The surface covered by this nanobody combined a helical face with neighbouring strands and a loop, mixing hydrophobic patches with acidic and basic side chains. It belonged to the target, a DUF6894 domain-containing protein from Devosia. All structures and binding effects described here were computed, not measured.

Target sequence: MRRFYFDIALNNEIKEDTEGVDLLDDGAARREAVLTIASIAAEAIPQDGPLNIAISVLDEREVQVFRARVTFDFDDSKKTRQAARLQRHKVE

Starting nanobody: EVQLVESGGGVVQPGGSLRLSCVASRISVSLKAIAWYRQTPGNQRDWLATILISGAISYADSVKGRFTVSRDNAKNTVYLQMNSLRPEDTALYYCRDGHFDYWGQGTLVTVSS

Predicted starting complex, target first:
């Protein structure tokens, strides 16, 4: 068991984890971080505007062992399928 | 708005047991890391346990072996089962969404003869 800390940034709001949790290893911490960022994204996506979420996993020595980021943006303008195909080829 | 409501507190004798409930609304407890804390008279706030999204659970050393966390997704509830209670466990008990700092109102546990 090792102690891990999960710091979360949602847009411009940063929340540092001061308690931490005991997990088996870095792989378990990575899996928890992935579940966490997906959950936050699912909860937040119905909101208006762009979404930028980051999660950093730190060990007991404050060394980052994993980081993930999710960005979400949307366009709710109405388009034909043909127009939408053209737009997809121009987007990164 | 997310709300967490604690219940199940009361007066119990030393050595007794009590089960606290943390009921969530507007979120699913299965999608959150939920933590239990207690605050003693004197404004100390102590972390007790956390249940993670994966179901992994971590306990503070002070309660390990006496307290157990569980989650019932159908009832959208996280429980804290407290056994072998001691007078020093007297406190206001809270649950918290650890990702976004949402707290419940607290439920009072008094352990006395």
């Amino acid at each position: 068991m090792r102690r891990f800390y999960f710091d979360i940034a949602l847009n411009n709001e940063i929340k540092e984890d001061t308690e931490g949790v005991d997990l088996l290893d870095d792989g378990a911490a990575r899996r928890e971080a992935v579940l966490t960022i997906a959950s936050i994204a699912a909860e937040a996506i119905p909101q208006d505007g762009p979404l930028n979420i980051a999660i950093s996993v730190l060990d007991e020595r404050e060394v980052q062992v994993f980081r993930a980021r999710v960005t979400f943006d949307f366009d709710d303008s109405k388009k034909t399928r043909q127009a939408a195909r053209l737009q997809r080829h121009k987007v990164e | 708005e997310v709300q967490l409501v604690e219940s199940g507190g009361g007066v119990v004798q030393p050595g007794g047991s009590l089960r606290l409930s943390c009921v969530a609304s507007r979120i699913s407890v299965s999608l959150k890391a939920i933590a239990w804390y207690r605050q003693t008279p004197g404004n100390q706030r102590d972390w007790l346990a956390t249940i993670l999204i994966s179901g992994a659970i971590s306990y503070a050393d002070s309660v390990k072996g006496r307290f157990t966390v569980s989650r019932d997704n159908a009832k959208n509830t996280v429980y804290l089962q407290m056994n072998s209670l001691r007078p020093e466990d007297t406190a206001l008990y809270y649950c918290r969404d650890g990702h976004f700092d949402y707290w419940g109102q607290g439920t009072l546990v008094t352990v006395s003869s």

Numbering ran sequentially along each chain, without an antibody scheme. At the start, the binder's CDR2 lay across target V21, L23 and E32, CDR1 met S39 and E43, CDR3 reached K15 and I40, and the framework touched E19. Each trial mutated the current lead, the best binder design up to that point.

Trial 1 combined S58→W in CDR2 with D101→S in CDR3, which pushed predicted binding sharply downward. S58 had rested on target V21 and hydrogen-bonded to the D22 backbone, while D101 had formed a salt bridge with target K15. The variant had no reliable pose, so tryptophan's bulk and the lost charge were only possible causes.

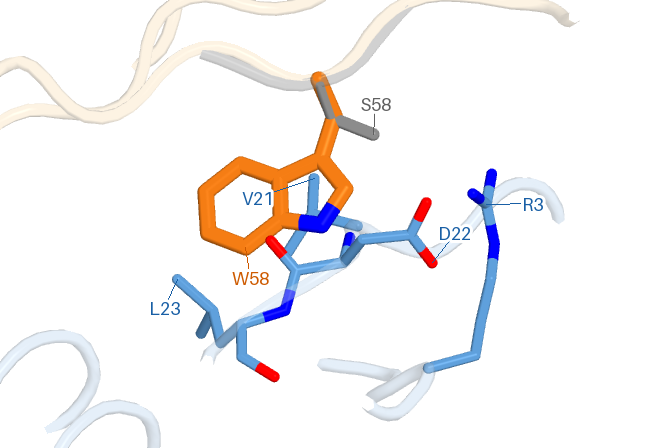
S58→W overlaid on the earlier pose, with the old side chain gray, the new one orange and target R3, V21, D22 and L23 blue. The close-ups each come from a single predicted structure, whose polar contacts are dashed; only those that persist from model to model count as bonds in the text.

Trial 2 made I53→P and S58→Y in CDR2, and the model suggested far lower affinity. I53 had lain against target L35 and T36, with its backbone hydrogen-bonded to E32. Proline has no amide hydrogen to donate and may have broken that bond, though the new contacts were uncertain.

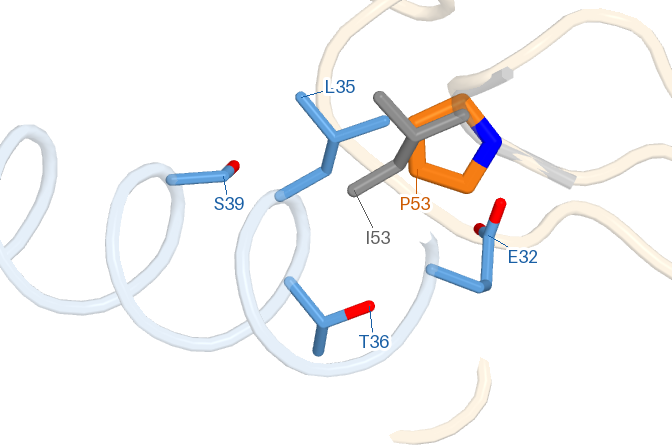
I53→P overlaid on the earlier pose, beside target E32, L35, T36 and S39.

After I53→L and S54→A in trial 3, modelled binding moved downward relative to the current lead. S54 in CDR2 had held target E32 through both backbone and side chain. No dependable pose emerged, but alanine lacked the hydroxyl needed for the side-chain bond.

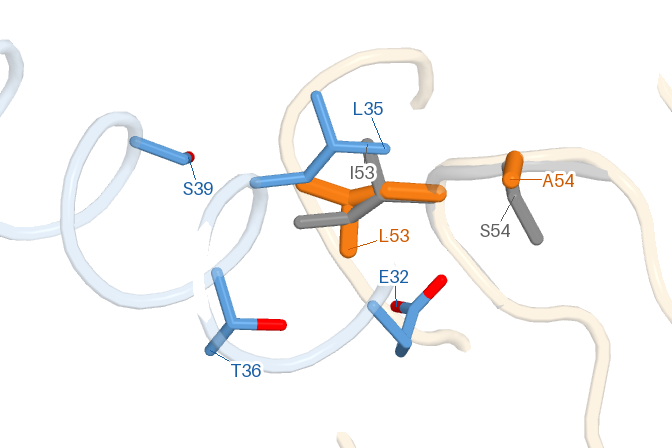
I53→L and S54→A with target E32, L35, T36 and S39.

Trial 4 paired I53→L with S54→G, driving predicted binding far down. Glycine also removed the hydroxyl facing target E32, and may have loosened the loop as well. That could explain a larger drop than with alanine, although the variant could not be placed with confidence.

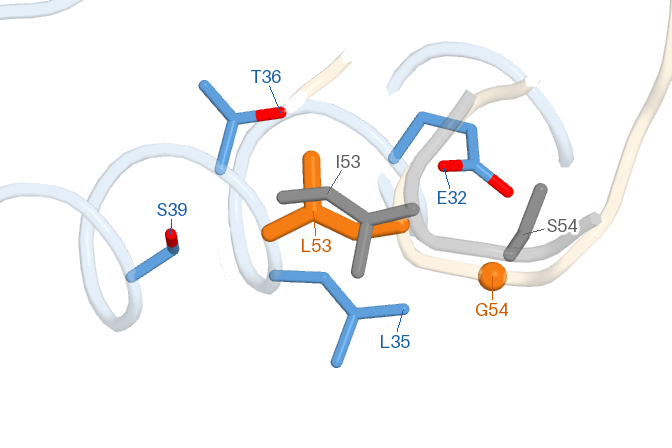
I53→L and S54→G with target E32, L35, T36 and S39.

In trial 5, the model suggested that I53→V in CDR2 and F100→Y in CDR3 left affinity lower than before. Valine offered less hydrocarbon to target L35 and T36, and tyrosine added a hydroxyl to a ring that had touched target L10 and I40. The pose was unresolved, and neither mutation could be singled out.

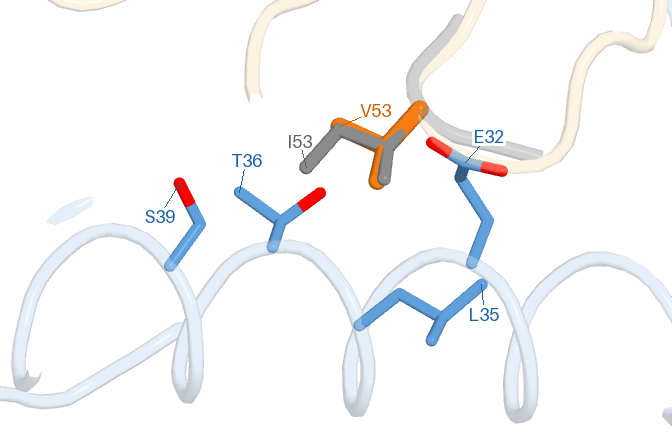
I53→V near target E32, L35, T36 and S39.

With L52→P and I53→L in trial 6, computed binding fell far below the current lead. L52 in CDR2 had nestled among target V21, L23 and E32, spanning strand and helix. Proline plausibly shortened that reach and strained the loop, but there was no trustworthy pose to check.

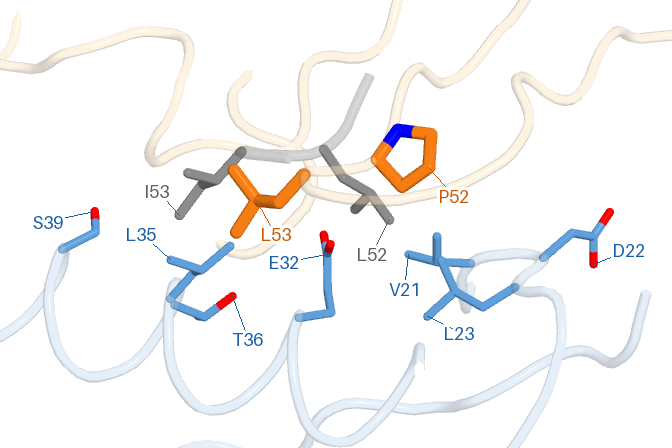
L52→P and I53→L with target V21, L23, E32, L35 and T36.

Trial 7 introduced G98→T and F100→Y in CDR3, which pushed predicted binding upward. G98 had made no steady contact, whereas T98 grazed target K15. Position 100 traded packing against target L10 and I40 for a hydrogen bond to E43, whose carboxylate suited a tyrosine hydroxyl. F100→Y had also appeared in trial 5, so the accompanying mutation evidently mattered. This variant became the current lead.

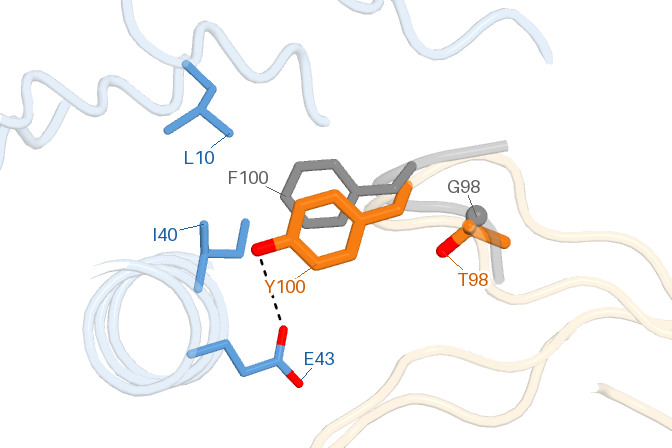
G98→T and F100→Y with target L10, I40 and E43.

Trial 8 made A56→D and S58→D in CDR2, and the model suggested higher affinity. D56 settled against target L23, which alanine had only brushed. D58 kept serine's contacts with target V21 and the D22 backbone and added a salt bridge to R3, perhaps offsetting the cost of lying against acidic D22. Binder H99 also gained contact with target I8. Both mutations were carried forward.

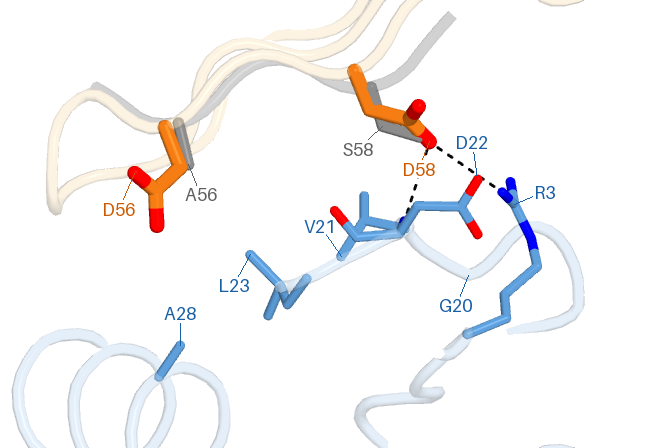
A56→D and S58→D with target R3, V21, D22 and L23.

After I27→V in CDR1 and L52→G in CDR2 in trial 9, modelled binding moved steeply downward. I27 had only skimmed target E43, while glycine removed the whole side chain that had covered target V21, L23 and E32. The latter seemed the likelier cause, though the variant had no settled pose.

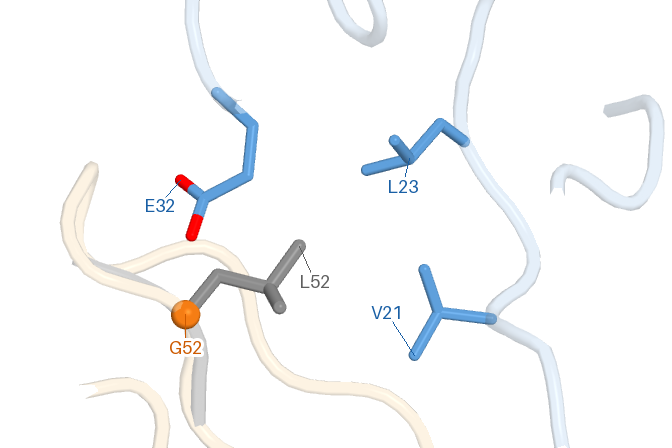
L52→G overlaid on the earlier pose, beside target V21, L23 and E32.

Trial 10 combined L52→P with Y100→N, lowering predicted binding. Of leucine's three target partners, P52 kept only L23. The shorter N100 lost the bond to target E43 and just reached K15. Binder D56 also left target L23, and T98 lost a backbone hydrogen bond it had by then formed with K15. A new contact between binder H99 and target F6, and less repulsion between binder R96 and target K15, apparently did not compensate.

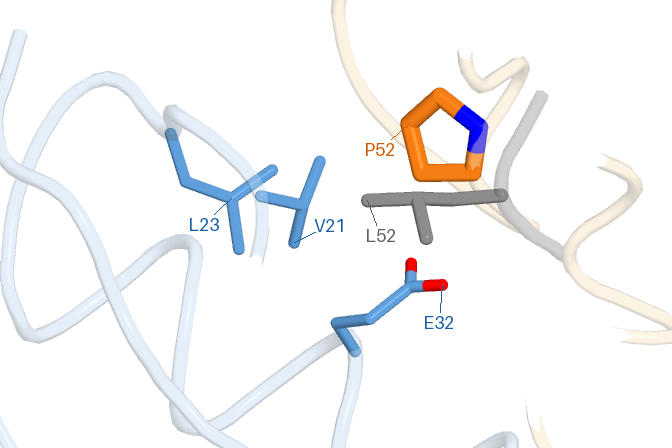
L52→P with target V21, L23 and E32.

For trial 11, the model suggested that L52→F and T98→V left affinity much lower. Phenylalanine may have fitted poorly in leucine's place between target V21, L23 and E32. T98 had bonded to target K15 through its backbone, which valine could also do in principle. With the pose uncertain, the contacts did not settle the cause.

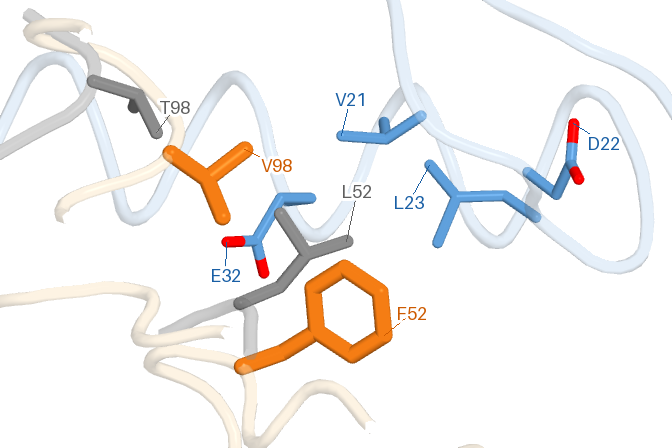
L52→F and T98→V with target V21, D22, L23 and E32.

Following D58→K in CDR2 and R96→D in CDR3 in trial 12, computed binding dropped far below the current lead. Lysine put a positive charge where D58 had paired with target R3. R96→D might have eased repulsion from target K15, but the pair showed no net benefit and gave no reliable pose.

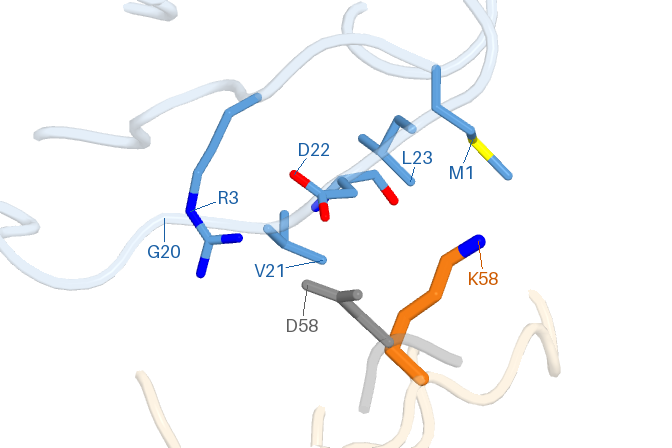
D58→K with target R3, V21, D22 and L23.

Trial 13 made K32→R in CDR1 and T50→S in CDR2, lifting predicted binding. R32 preserved lysine's salt bridge to target E43, while S50 gave up threonine's contact with target V21. Binder Y100 gained packing against target I40, and binder D101 lost its salt bridge to K15. Arginine's broad charged group may have suited E43 better, but the contacts did not clearly explain the gain. This variant became the current lead.

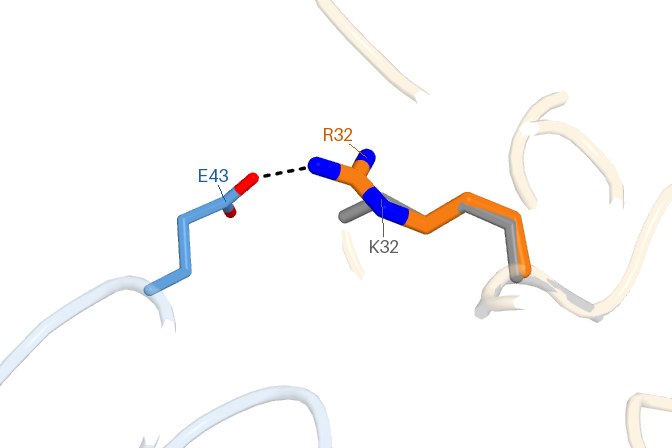
K32→R beside target E43.

In trial 14, the model suggested that the reversions R32→K and D56→A left affinity far lower. K32 still paired with target E43, but A56 scarcely reached L23, and binder D101 lost its packing against target K15. At least one of R32 and D56 therefore seemed important, although the contact changes looked modest for such a drop.

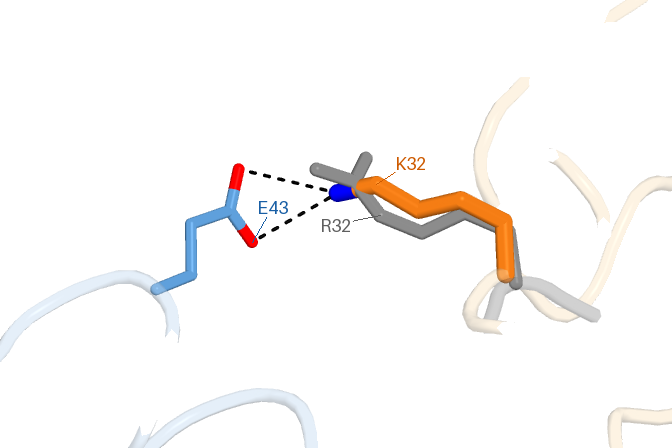
R32→K beside target E43.

After L52→A and Y100→F in trial 15, modelled binding moved far downward. Alanine offered little to fill the space by target V21, L23 and E32. Phenylalanine kept a ring for target I40 but lacked the hydroxyl that had bonded to E43. Both explanations remained inferences, as no firm pose was found.

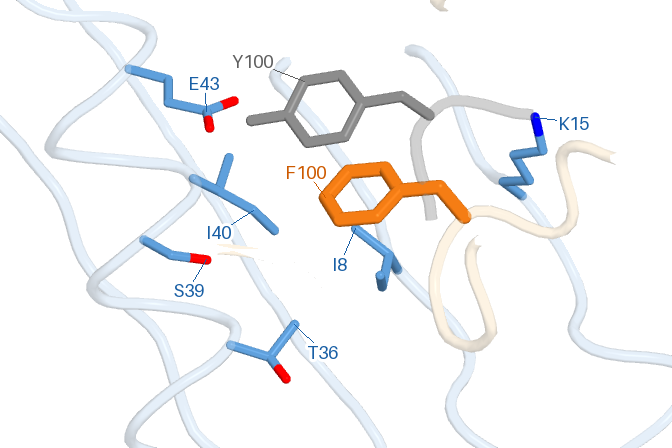
Y100→F with target I8, K15, I40 and E43.

Trial 16 paired L52→D with D56→T, sending predicted binding sharply down. Aspartate brought a negative charge to a position flanked by the target's hydrophobic V21 and L23 and acidic E32, probably a poor match for all three. The pose was too uncertain to tell whether T56 retained the contact with L23.

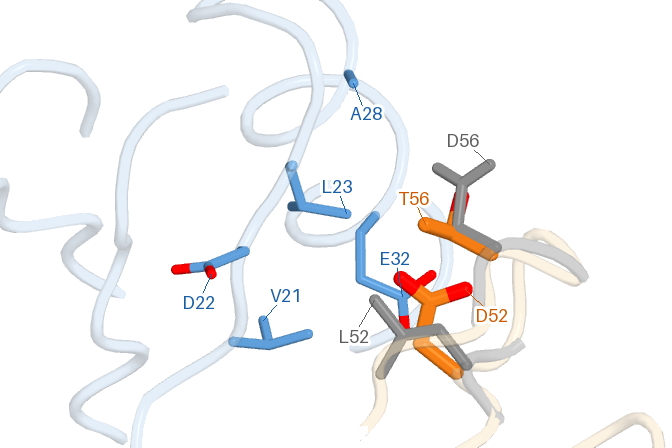
L52→D and D56→T overlaid on the earlier pose, beside target V21, L23, A28 and E32.

Trial 17 made S54→T and Y100→K, and the model suggested lower affinity. T54 leaned on target R31 and E32 and kept the backbone bond to E32, but lost serine's side-chain bond. K100 only grazed target L10 and E43, forming no salt bridge to replace tyrosine's hydrogen bond and its packing against I40.

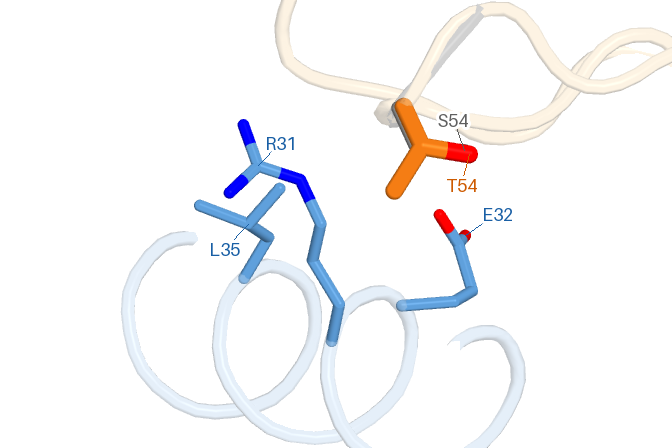
S54→T with target R31, E32 and L35.

The best design overall came from trial 13 and was predicted to bind far better than the start, with a confidently modelled interface. It carried K32→R, T50→S, A56→D, S58→D, G98→T and F100→Y.

Final nanobody: EVQLVESGGGVVQPGGSLRLSCVASRISVSLRAIAWYRQTPGNQRDWLASILISGDIDYADSVKGRFTVSRDNAKNTVYLQMNSLRPEDTALYYCRDTHYDYWGQGTLVTVSS

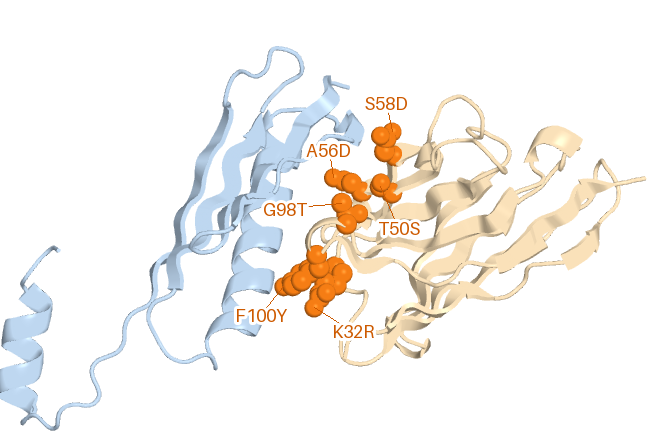
The whole final complex, with the target pale blue, the binder pale orange and side chains that differ from the start as orange spheres.

Mutations came in pairs, so preferences at single positions were inferred. In CDR2, the predictions favored leucine at 52 against target V21 and L23, isoleucine at 53 against L35 and T36, and serine at 54, with its hydroxyl and the backbones of 53 and 54 holding E32. They also favored aspartates at 56 and 58, beside target L23 and R3. Around target E43, the preferred binder residues were arginine at 32 and tyrosine at 100, whose ring also covered I40, while threonine at 98 and aspartate at 101 lay by target K15. The predictions disfavored designs that made position 52 smaller, aromatic or charged, put proline at 52 or 53, replaced I53, S54 or Y100, or placed an aromatic or positive side chain at 58.